# Shaping a minibinder for a family 28 glycosyltransferase

The surface covered by this binder, on a family 28 glycosyltransferase from Bacillaceae, consists of helices and adjoining loops, with nonpolar side chains lying among polar and charged ones. The 82-residue minibinder meets it with its first and third helices.

Target sequence: MIFVTVGTQKFQFNRLFKELDNLCENNLIEKEIVAQAGYSTYQPTSFPIHKILPSKLMNKYFNEANFIITHGGTSSIFQALNLEKKVIVVPRLKKFNEHIDDHQIEICEILESQEYITVVWEIENLHQKILESKNKKFRVYKPTSKTLVNEIVKYAEEI

Starting binder: SNPMKARRLIALMYVLIGILGDLKQYASGKGKAEIERLIAILEYNISKLEHEEPTDALLEEVKRVIADSGKSIKDLIDNIFN

Backbone model:
Amino acid sequence: MIFVTVGTQKFQFNRLFKELDNLCENNLIEKEIVAQAGYSTYQPTSFPIHKILPSKLMNKYFNEANFIITHGGTSSIFQALNLEKKVIVVPRLKKFNEHIDDHQIEICEILESQEYITVVWEIENLHQKILESKNKKFRVYKPTSKTLVNEIVKYAEEI
Amino acid sequence: SNPMKARRLIALMYVLIGILGDLKQYASGKGKAEIERLIAILEYNISKLEHEEPTDALLEEVKRVIADSGKSIKDLIDNIFN
């Protein structure tokens, strides 16, 4: 199953859920989707959504998922990476009134450039990115590794 | 530009906070306290970059905070897992 989680900020993210519903309706992705949609108002016809999930259910679905689709919140990304899940990030964008700023763009660029995640910069590419991620080799994030910390410090020095 | 540099530094600090949040599940007493201290330092510096003029001096100060926090996180990793 696919787990989709987009945080609980009081912003719409209908752009994502409309595209997921469209892909399901056209049989381009599996319909076994568990979605935590927050304040998004779009109601998919192909799969149920939840506004909020208790942390126990969130943890259950992170563990059970074949891969994770998320909005670019760092806690969600690192939870998925720590479980060695493939992570597809569709960043919330200020231009679509999905967030108050665009700092998630910079985070996504960093993590994508280090090959930890896949990022969907244009929603129409969601299906293509899902297909590509199946065959892509990602760096494994481990909590015992200093690699990402070292890269963050290096990036800061070069600014 | 200095505003672009500030946004980049803010993003790097958020990544460090993400790593610290993940480490919290493995830490005990003193380790959890150190994680909370580092998160507070990073959040303080994010707030500074959000609310103050991003002068060259402020940017260099935040770079030092990131470097020092990086060293502390690596020590935490060693202490938690070794």

All structures and outcomes here are computed, so any shift in binding is a prediction rather than a measurement. Each mutant changes the binder and is compared with the baseline, the best design up to that point.

## 1. Y14->M and Q25->E

Problem: What do Y14->M and Q25->E, both in helix 1, do together?

Solution: Predicted binding is about the same, and neither change is kept. Methionine retains tyrosine's contact with target I107 but loses H103, which binder R7 and I10 now touch. Glutamine only grazes target N82, and glutamate finds no steady partner.

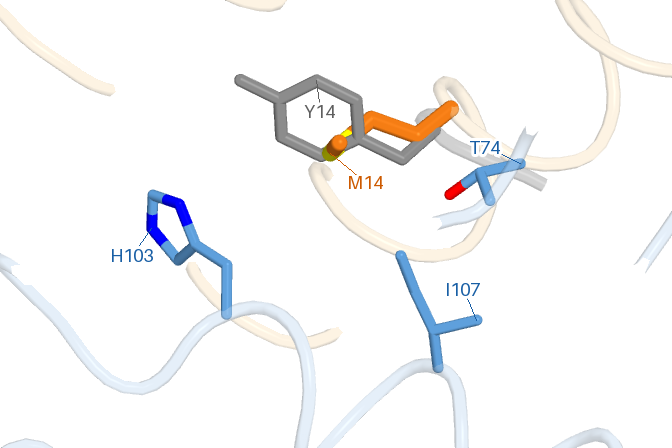
Y14->M, with the old side chain gray, the new one orange, and target T74, H103 and I107 blue. In every panel, a dashed line is a polar contact in that particular model; only those that persist from model to model count as bonds in the text.

## 2. V15->I and I77->V

Problem: How does the binder fare with V15->I in helix 1 and I77->V in helix 3?

Solution: The modelled interface improves, and this mutant becomes the baseline. Isoleucine, one carbon larger, keeps valine's contacts with target F78, I107 and I152 and also reaches I110 and L111. Position 77 still meets target T144 and K146. Fuller nonpolar packing at 15 is a plausible cause, but neither change is tested alone.

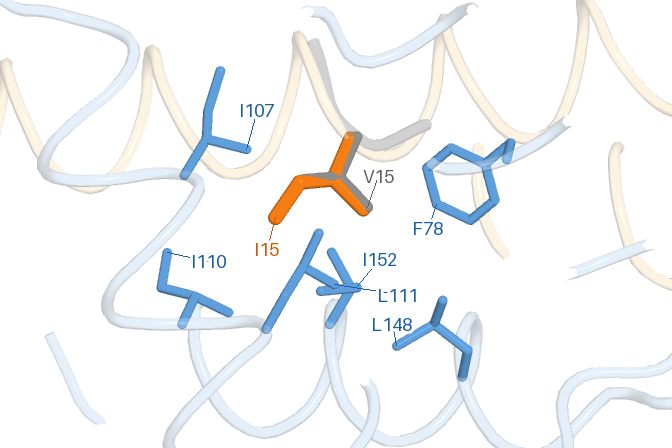
V15->I with target F78, I107, I110, L111, L148 and I152.

## 3. L9->Y

Problem: What follows when L9->Y puts an aromatic ring on helix 1?

Solution: The prediction hardly moves, so leucine stays. Both side chains rest against target A156 and I159. Tyrosine adds a hydrogen bond to the A156 backbone, but binder K63 loses its own to the I159 backbone, perhaps cancelling any gain.

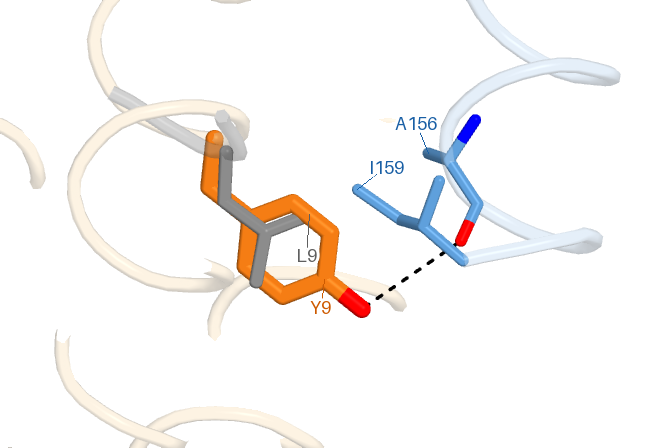
L9->Y with target A156 and I159.

## 4. F81->L

Problem: What is the effect of F81->L near the end of helix 3?

Solution: It is predicted to impair binding, and phenylalanine stays. The ring lies against target loop residues P143 and T144, whereas leucine merely brushes T144. The smaller side chain probably covers this loop less well.

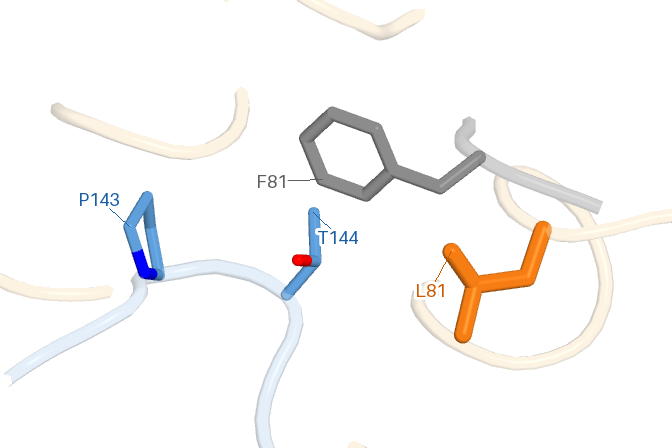
F81->L with target P143 and T144.

## 5. Y14->F

Problem: What happens when Y14->F removes a hydroxyl from helix 1?

Solution: The mutant is about as likely to bind, by the model, and the baseline stands. Either ring contacts target H103 and I107, suggesting that the hydroxyl contributes little.

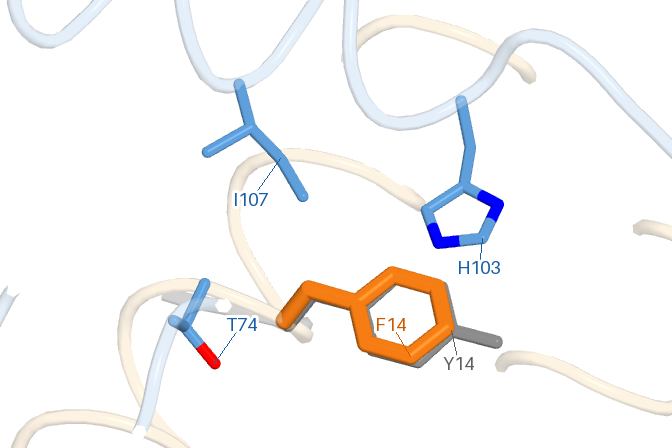
Y14->F with target T74, H103 and I107.

## 6. L12->M

Problem: How does the interface respond to L12->M in helix 1?

Solution: Predicted binding holds level, and leucine is retained. Flexible methionine preserves the contacts with target I110, I152, Y155 and A156 and extends to I159, without evident benefit.

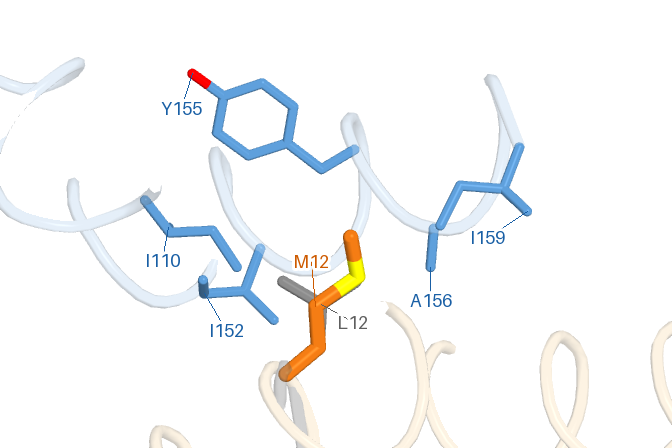
L12->M with target I110, I152, Y155, A156 and I159.

## 7. I19->N and K74->D

Problem: What comes of pairing I19->N in helix 1 with K74->D in helix 3?

Solution: The mutant is predicted to bind worse and is dropped. Asparagine trades isoleucine's nonpolar contacts with target F78, L148 and V149 for hydrogen bonds to Y141 and the P143 backbone. Aspartate stays against target K146 but lacks lysine's hydrogen bond to N150. Either loss could be responsible.

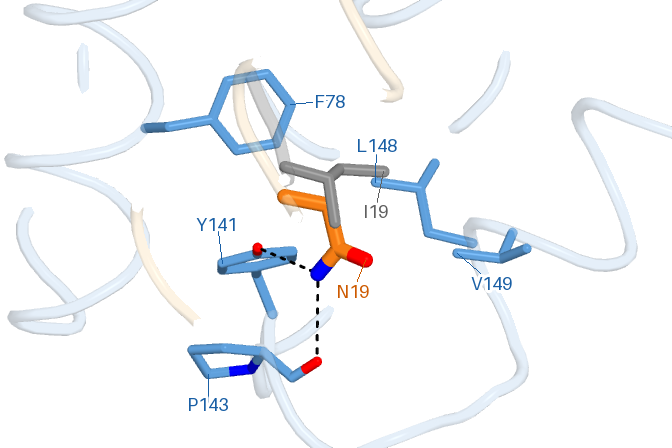
I19->N with target F78, Y141, P143, L148 and V149.

## 8. K63->R

Problem: What does K63->R, which conserves a positive charge on helix 3, do?

Solution: The modelled interface is about as good as before, so lysine remains. Both residues touch target A156 and hydrogen-bond to the I159 backbone. Arginine gives up packing against I159, apparently at little cost.

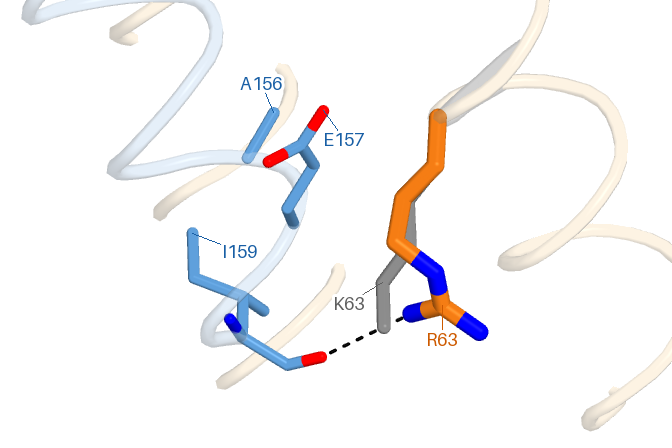
K63->R with target A156, E157 and I159.

## 9. Y26->Q

Problem: What is the effect of Y26->Q in helix 1?

Solution: It is predicted to improve binding and joins the baseline. Tyrosine hydrogen-bonds to target N82 and leans on P143, while glutamine only skims these and T144. Elsewhere, binder R7, Y14 and D22 gain contacts with target H103, T74 and F78, respectively, as others disappear. The binder may settle differently, but the contacts do not clearly explain the gain.

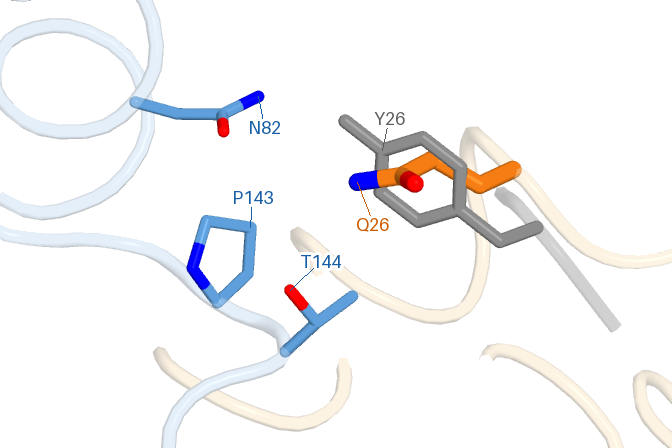
Y26->Q with target N82, P143 and T144.

## 10. I19->P and K74->I

Problem: How does the binder fare with I19->P in helix 1 and K74->I in helix 3?

Solution: The modelled interface deteriorates, and both changes are discarded. Proline still touches target F78 and Y141 but no longer L148 or V149; lacking a backbone NH, it may also strain the helix. Isoleucine at 74 keeps target K146 and V149 but forfeits the hydrogen bond to N150. Their effects cannot be separated.

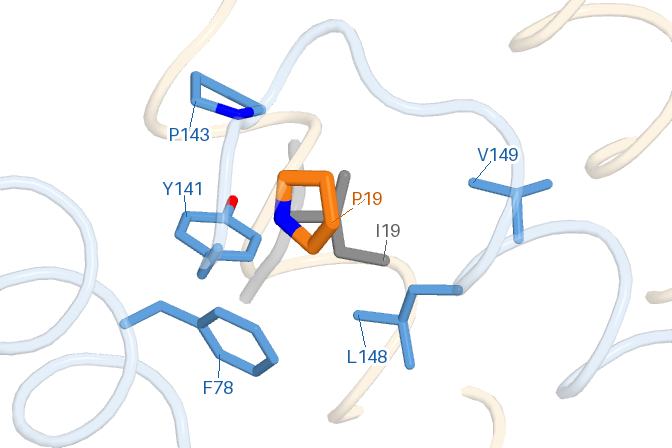
I19->P with target F78, Y141, P143, L148 and V149.

## 11. I19->R and L23->F

Problem: What do I19->R and L23->F, a turn apart in helix 1, do together?

Solution: This mutant is far less likely to bind, by the model, and the baseline stands. Arginine leaves target F78, L148 and V149, hydrogen-bonding instead to Y141 and the backbones of P143 and S145. Leucine at 23 sits against target P143 and T144, whereas phenylalanine scarcely reaches P143. Placing a charge at a nonpolar site is probably costly, though both changes may contribute.

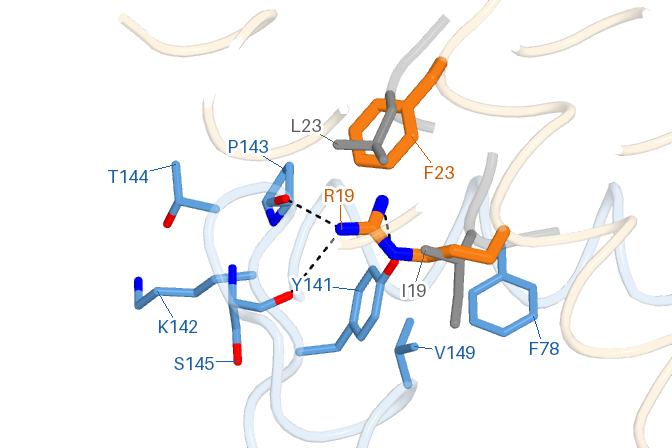
I19->R and L23->F with target F78, Y141, P143, T144, S145 and V149.

## 12. L12->I

Problem: What follows when L12->I moves a side-chain branch in helix 1?

Solution: Predicted binding is essentially unchanged, and leucine stays. Isoleucine holds target Y155 and A156 but loses I110 and I152, while binder I66 regains target V153. The site seems to tolerate different nonpolar shapes.

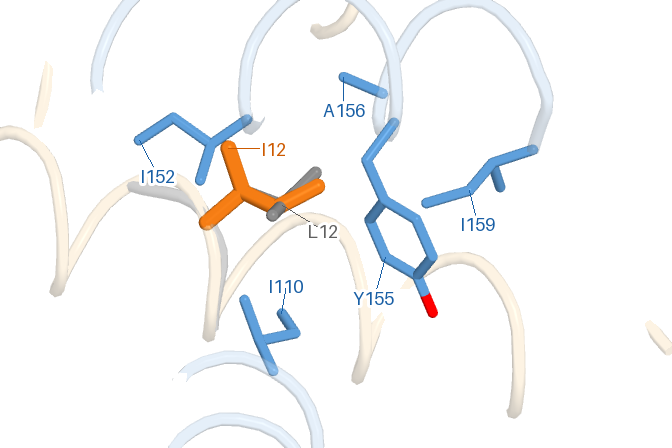
L12->I with target I110, I152, Y155, A156 and I159.

## 13. D22->I

Problem: What happens when D22->I removes a negative charge from helix 1?

Solution: The mutant is predicted to bind better and becomes the baseline. Isoleucine touches target F78, N82 and P143, as aspartate does, but gives up a hydrogen bond to Y141. Binder F81 also regains target P143. A nonpolar side chain probably suits the phenylalanine and proline rings better than a carboxylate, which is costly to shield from water.

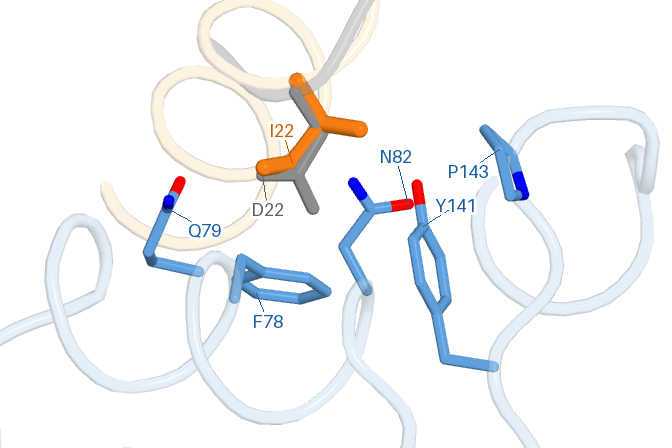
D22->I with target F78, Q79, N82, Y141 and P143.

## 14. I73->L

Problem: How does the interface respond to I73->L in helix 3?

Solution: The model finds little difference, so isoleucine remains. Both isomers contact target V149, which appears to accept either shape.

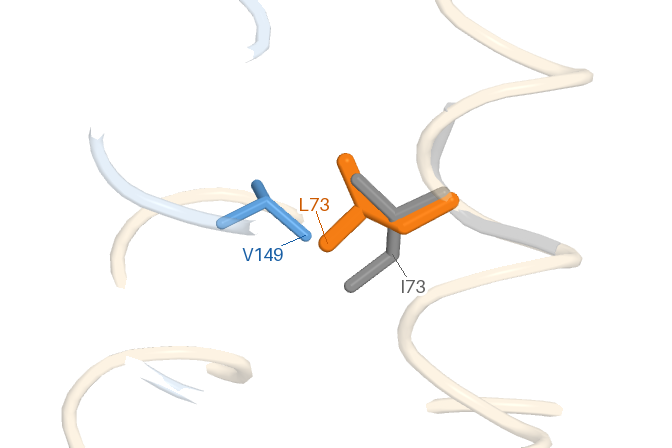
I73->L with target V149.

## 15. Y14->L

Problem: What is the effect of Y14->L, which removes a ring from helix 1?

Solution: Expected binding is similar, and tyrosine is retained. Leucine loses target H103 but keeps the I107 contact and the hydrogen bond from its own backbone to target T74. As with methionine, the ring seems dispensable.

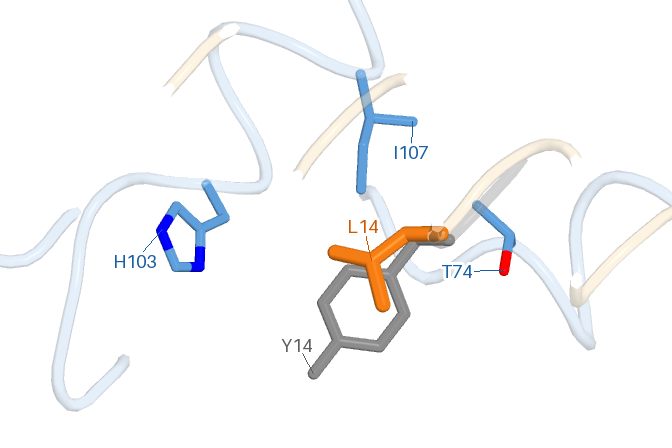
Y14->L with target T74, H103 and I107.

## 16. R8->K and A67->G

Problem: What comes of pairing R8->K in helix 1 with A67->G in helix 3?

Solution: The modelled interface neither improves nor deteriorates appreciably, and neither change is kept. Lysine stays beside target E106 without arginine's salt bridge and adds contact with I159. Position 67 is only marginally in touch with target V153 either way.

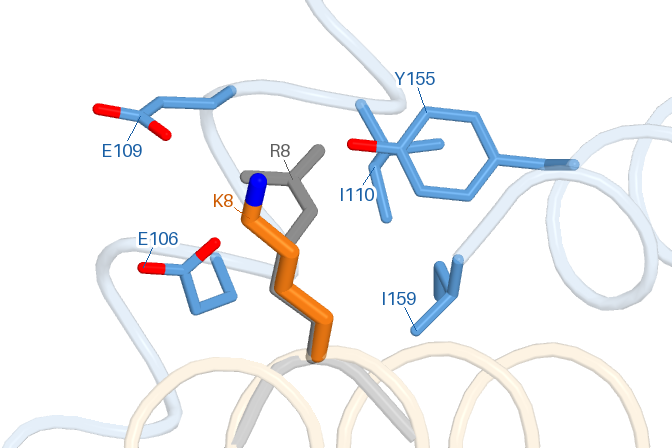
R8->K with target E106, E109, I110, Y155 and I159.

## What the target wants

The best design carries V15->I, Y26->Q, D22->I and I77->V. It is predicted to bind far better than the start, and its interface is modelled with confidence.

Final binder: SNPMKARRLIALMYILIGILGILKQQASGKGKAEIERLIAILEYNISKLEHEEPTDALLEEVKRVIADSGKSIKDLVDNIFN

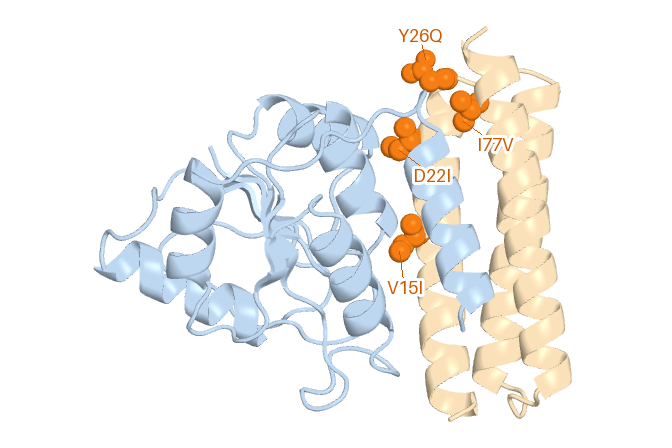
The final complex, with the target pale blue, the binder pale orange and side chains that differ from the start as orange spheres.

The predictions favor a nonpolar face along binder helix 1. There, L12, I15, I19 and I22 cover a target patch that includes F78, I110, L111, L148, V149 and I152. Further along that helix, they prefer glutamine to tyrosine at 26. On helix 3, they favor phenylalanine over leucine at 81, against target P143 and T144.

Binder R7 and R8 form salt bridges with target E106, and binder D78 with target K146, although no mutant shows these to be necessary. Binder positions 9, 12, 14 and 73 accept the other largely nonpolar side chains tried, and 63 takes lysine or arginine.

The predictions argue against asparagine, arginine or proline at binder position 19, with the caution that each comes with a second change. They give no support to trading nonpolar packing on this patch for extra hydrogen bonds.